Designing a minibinder against a pentapeptide repeat protein

The target is a pentapeptide repeat-containing protein from Sar, possibly a single domain of it.

Target sequence: MAEGTFKKVNFKEAVLSKAYAKAADFEGADFSNAVVDRVSFDGSNLKGSIFSNAVLSGTSFVGADLTDSDFTDTYMGEFNLRELCKNPTLKGTNPVTQAPTKESAGCK

Starting binder sequence: SEEFAEEVAKLAAKLVESKDEDEDIEIMEELMELAKKNGMSFAFLMNRLKHPKNKKLEKEFREAHKKLAQVIDEYGEAQQ

In silico complex, binder last:
């Protein structure tokens, strides 16, 4: 999946453990209810993506564009959450789910 | 519900005692289905096992959570 294009792809309920998804385009992709464990999305476009109810433990978003994403009710480790909340693009509102991005992740 | 907690506890006990990867995956799938039948996401169930509210089953649920996190890695590898 590295450096690929997956705009608006339906990954609902998919299992993507330990996958390499660096520098790829996932704009508007839907990972709701997915198991996305120990995946690297580093440098990827995740604008408007949906991770609601996903298992995200060990997953990295370093340098990813998280504008307008939805992280409602995810399972995530404390370290990964702190790193997620430091991402400066964690802002906006998801155009599909209407979730406010930063609040959906449970950031302060 | 108490009935839901008892069903989860049974599957959790099976998971902790399991020594077979295929059995681990089957038990994980049963837990995923049990959550779905009760209107819960698997992520929600994982959070409940990590932070149990049931004091009688606190240790059992935390042990099951630890094992289940390991099984998730195994499941993902098997799907690839």

Every structure and effect described here comes from a computational prediction, and none has been measured.

The first candidate makes the swap M46→I in helix 3 of the binder, and predicted binding is weaker. In the starting design, our baseline, M46 rests against the target's Y75. With isoleucine, the complex cannot be modelled reliably, so there are no new contacts to inspect. Both residues are hydrophobic, but isoleucine is shorter and branches next to the backbone, and it may not follow the tyrosine ring as flexible methionine can.

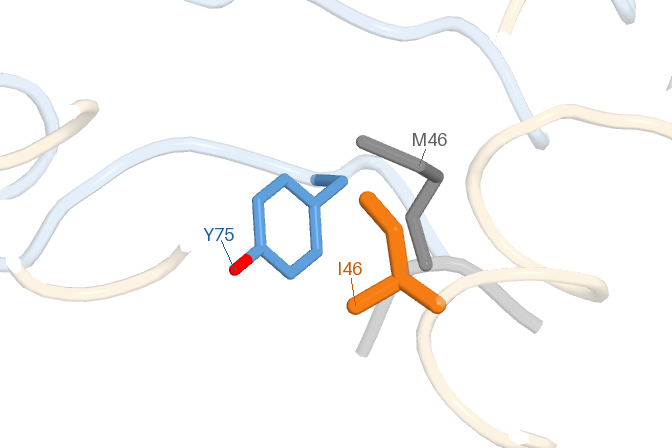
M46→I beside target Y75, with the old side chain in gray, the new one in orange and target residues in blue. In every panel, a dashed line is a polar contact in that particular model; the discussion ignores those that don't recur across predictions.

M46→F, at the same position, is predicted to be deleterious. An aromatic ring might seem a natural partner for target Y75, yet the methionine contact gives way to an uncertain binding arrangement. The site seems to ask for a particular shape as well as hydrophobicity, and M46 stays.

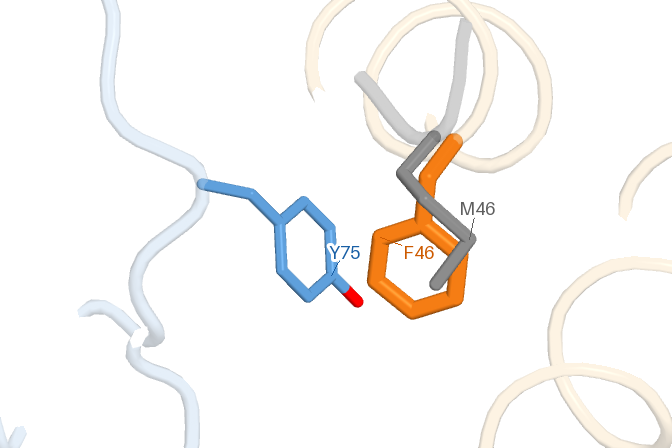
M46→F overlaid on the baseline pose, with target Y75.

The next candidate, A43→Y, also in helix 3, weakens predicted binding. The baseline alanine touches target N53, T74 and Y75 with only a methyl group for a side chain, which suggests that the helix lies very close to the target here. The tyrosine variant has no dependable placement, plausibly because the ring has nowhere to go.

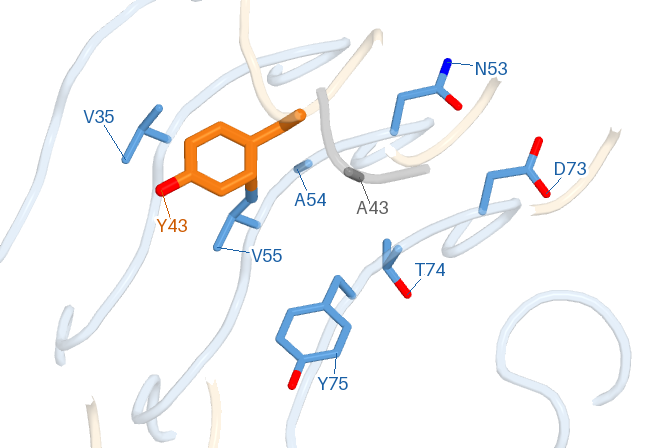
A43→Y among target residues including N53, T74 and Y75.

With A43→E, predicted binding is weaker than in the baseline. Alanine's close fit against target N53, T74 and Y75 is replaced by a poorly defined complex. Glutamate is slimmer than tyrosine but still much longer than alanine, and its charge would be costly to shield from water.

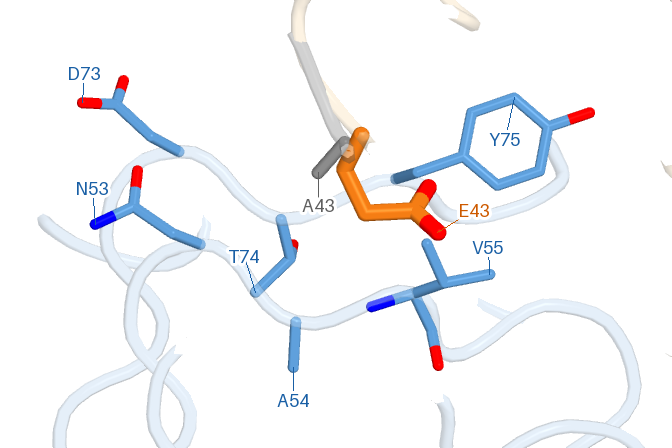
A43→E overlaid on the baseline pose, near target N53, T74 and Y75.

The shorter acid, A43→D, is predicted to be deleterious too. Again the model cannot settle on how the chains meet. Aspartate is a poor helix former and would bring a charge right into the space the methyl group fills. Since neutral and charged replacements both lose, size is the simplest shared explanation, and the baseline keeps A43.

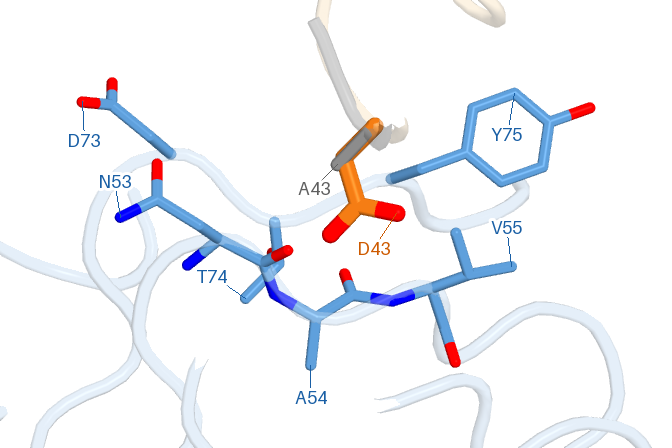
A43→D overlaid on the baseline pose, near target N53, T74 and Y75.

Further along helix 3, K50→R makes predicted binding much stronger. The lysine only grazes target Y75, M76 and G77, whereas arginine lies against Y75 and hydrogen bonds to the backbone of M76. Elsewhere, binder E77 gains a salt bridge to target R38, and binder Q79 meets target V15. The charge is unchanged, so the likely advantage is arginine's reach and its flat guanidinium group, which suits both an aromatic neighbour and a backbone carbonyl. This candidate becomes the baseline.

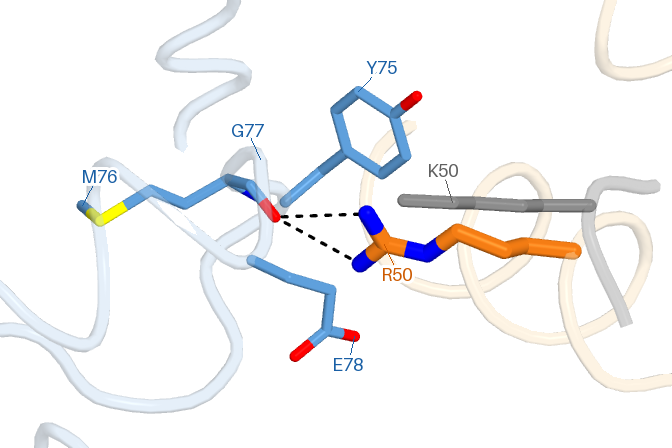
K50→R with target Y75, M76, G77 and E78.

For N47→Y, also in helix 3, predicted binding is much weaker. The asparagine hydrogen bonds to the backbone of target T74 and touches target Y75, while the variant yields no trustworthy complex. A compact amide is well suited to bonding with a nearby backbone, and tyrosine's hydroxyl, at the far end of a ring, probably cannot stand in for it. N47 is retained.

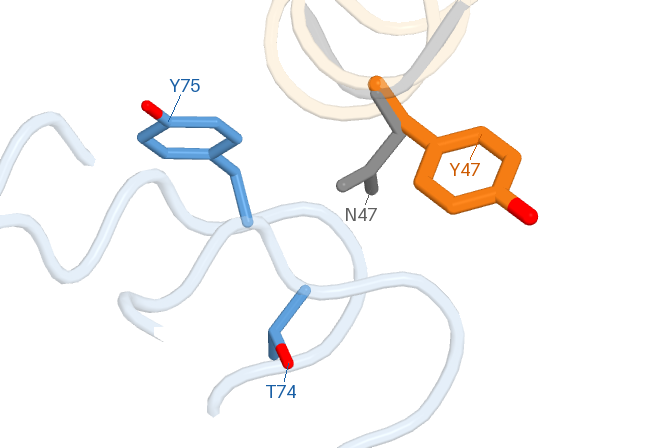
N47→Y overlaid on the baseline pose, with target T74 and Y75.

In helix 4, the swap G76→A is predicted to be beneficial. Glycine makes only glancing contact with target V15 and S17, and the added methyl group settles against target D37. Binder Q80 also moves its hydrogen bond from the backbone of target S17 to that of V15. Alanine probably fills a small gap, and it may steady the helix, since it favors helical structure far more than glycine does. The baseline now contains K50→R/G76→A.

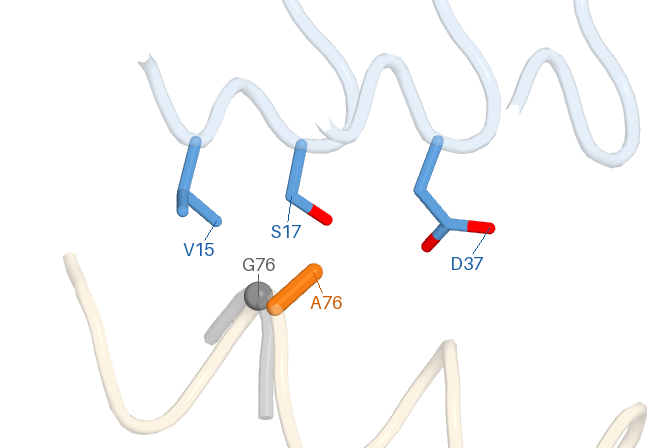
G76→A with target V15, S17 and D37.

Back in helix 3, R50→Y weakens predicted binding sharply. Arginine provides both contact with target Y75 and a hydrogen bond to the M76 backbone, and with tyrosine the binder's position becomes uncertain. Tyrosine is also flat and can donate a hydrogen bond, but it is rigid and uncharged, and presumably cannot reproduce that geometry. R50 remains.

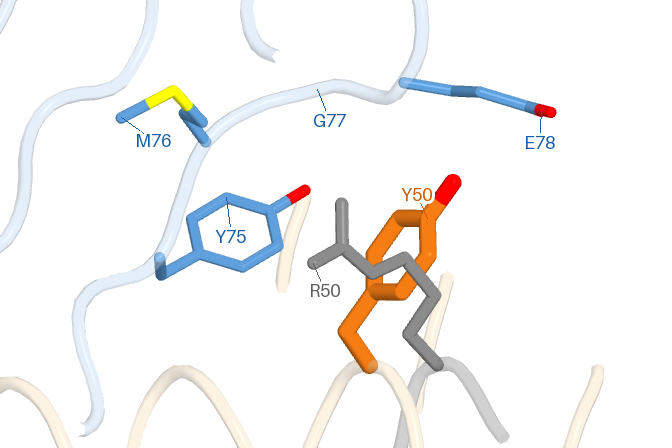
R50→Y with target Y75, M76, G77 and E78.

The candidate I72→W, in helix 4, is predicted to be strongly deleterious. Isoleucine sits against target D37, whereas tryptophan touches target V35 instead. Binder Q80 regains its hydrogen bond to the target's S17 backbone, but binder A43 loses target T74, binder Y75 loses target V15, and binder A76 loses target D37. Losses spread over both helices suggest that the large ring shifts the binder out of its fit, so the baseline keeps I72.

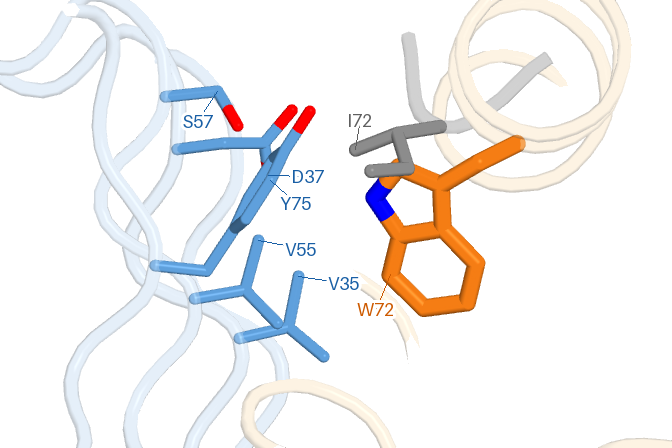
I72→W among target residues including V35, D37 and V55.

One residue along, D73→H gives stronger predicted binding. The binder's aspartate forms a salt bridge with target R38, but it also lies close to the like charge of target D37. Histidine touches and hydrogen bonds to both. Its ring can donate and accept hydrogen bonds without carrying a negative charge, which suits an acid and a base side by side. Removing the repulsion and adding these bonds apparently outweighs the lost salt bridge, and the swap joins the baseline.

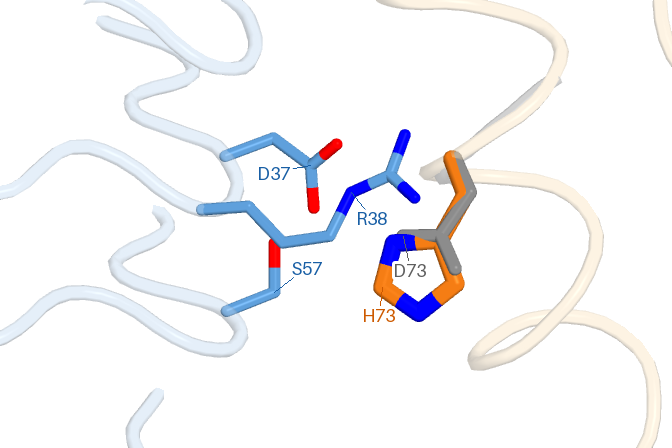
Binder D73→H with target D37, R38 and S57.

When helix 4 receives A76→K, predicted binding is far weaker. The alanine is in contact with target D37, so a positive charge might look attractive, but the lysine variant cannot be docked with any certainty. With alanine ahead of both glycine and lysine, the likely picture is a gap with room for a methyl group and little more. A76 is kept.

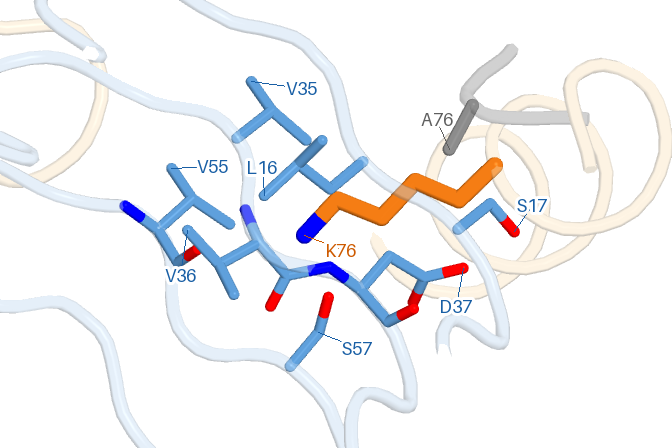
A76→K overlaid on the baseline pose, near target residues including S17, V35 and D37.

Returning to helix 3, A43→F is predicted to be highly deleterious. Alanine still nestles against target N53, T74 and Y75, and phenylalanine leaves the complex unresolved. This side chain has neither a charge nor a hydroxyl, so polarity alone cannot explain the losses at this position. Crowding fits all the replacements, and alanine stays.

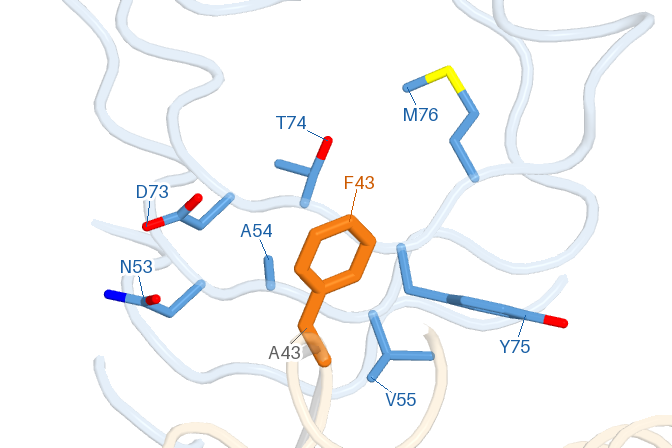
A43→F overlaid on the baseline pose, near target N53, T74 and Y75.

In the loop leading into helix 3, S41→D makes predicted binding much weaker. In the current baseline, the serine touches target N53 and hydrogen bonds to it; with aspartate, no reliable arrangement emerges. Aspartate cannot normally donate a hydrogen bond as serine can, and it may be repelled by the target's nearby D73, although neither explanation is established. The baseline retains S41.

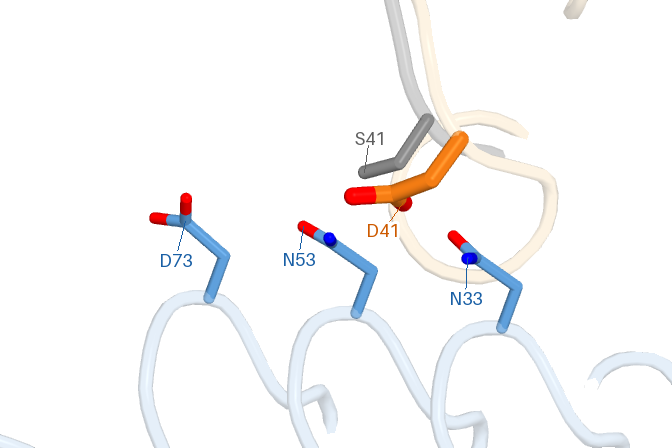
S41→D with target N33, N53 and D73.

Predicted binding is also far weaker with M46→Y in helix 3. Methionine's contact with target Y75 again gives way to an ill-defined complex. Tyrosine, phenylalanine and isoleucine are all branched or ring-shaped, which supports the inference that this site suits a slender, flexible chain. M46 is left in place.

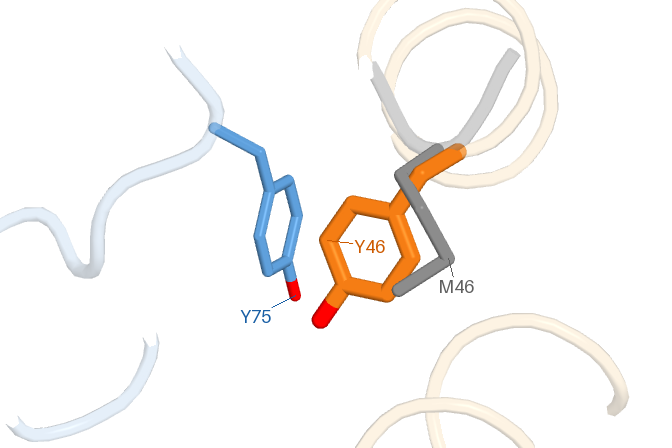
M46→Y overlaid on the baseline pose, with target Y75.

The swap R50→H is predicted to be strongly deleterious. Where arginine spans target Y75 and the M76 backbone, histidine gives no credible model of the interface. It is shorter and mostly uncharged, and probably falls short of that backbone. A residue that helps at binder position 73 need not help here, and R50 stays.

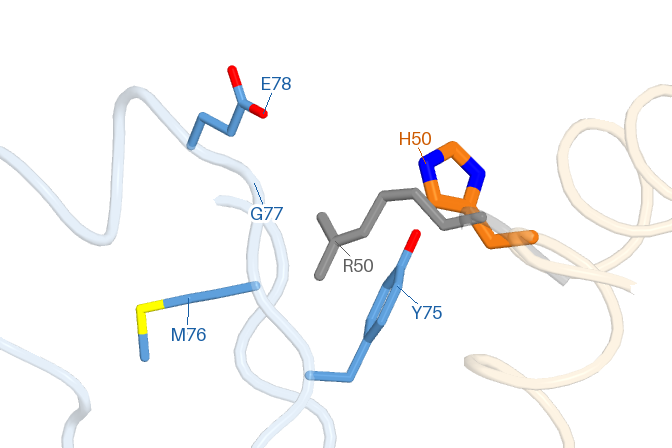
R50→H with target Y75, M76, G77 and E78.

With R50→V, predicted binding is much weaker than in the baseline. Valine only brushes target Y75, and the hydrogen bond to the M76 backbone is gone. A short hydrocarbon side chain offers neither reach nor a hydrogen bond donor, which fits the view that arginine succeeds by providing both. The baseline is unchanged.

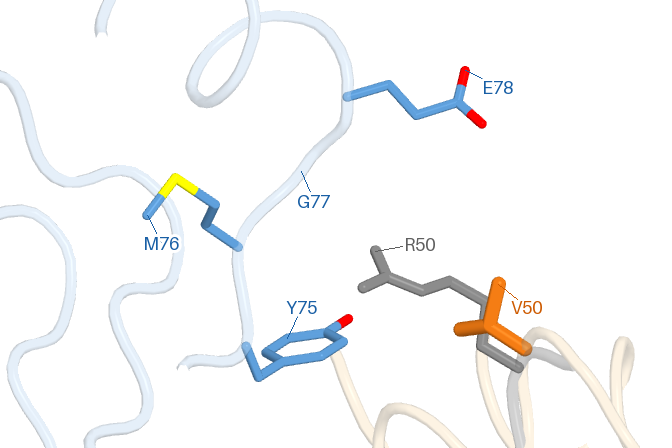
R50→V with target Y75, M76, G77 and E78.

The best design overall is K50→R/D73→H/G76→A. Its predicted binding is much stronger than that of the starting design, and its interface is modelled with confidence.

Final binder sequence: SEEFAEEVAKLAAKLVESKDEDEDIEIMEELMELAKKNGMSFAFLMNRLRHPKNKKLEKEFREAHKKLAQVIHEYAEAQQ

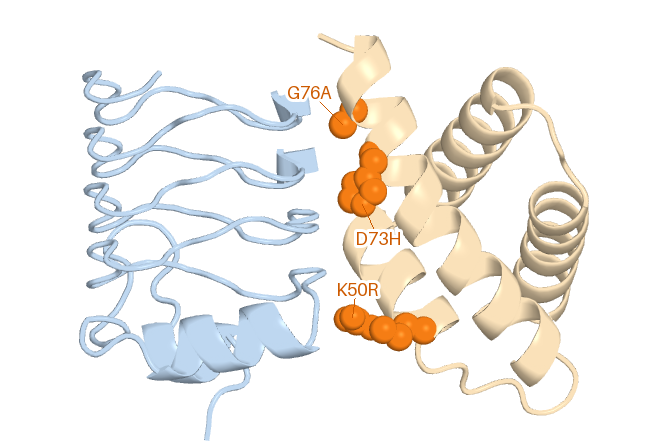
The whole final complex, with the target in pale blue, the binder in pale orange and the side chains changed from the start as orange spheres.

The predictions favor a binder that engages two neighbouring patches. One centres on target Y75, which is contacted by binder A43, M46, R50 and H65, the last also through a hydrogen bond. Here the preferred side chains are a very small one at 43, flexible methionine at 46, and arginine at 50 to reach the target's M76 backbone. The compact polar residues S41 and N47 add hydrogen bonds to target N53 and the T74 backbone.

The other patch surrounds target D37 and R38 and is met by helix 4. The predictions favor isoleucine over tryptophan at binder position 72, against target D37 and V55, along with histidine at 73 to bond with both D37 and R38, and alanine at 76. Binder E77 forms salt bridges with target K18 and R38, binder Y75 and Q79 cover target V15, and binder Q80 touches target S17, though these positions, like H65, are untested by swaps.

The predictions disfavor aromatic replacements at binder positions 43, 46, 47, 50 and 72, acids at 41 and 43, short branched side chains at 46 and 50, and lysine at 76. They also favor removing the binder's negative charge at 73, beside target D37. Modelled binding improves where a side chain closes a small gap or finds a well-placed hydrogen bond, and suffers where bulk is added to a contact that already fits.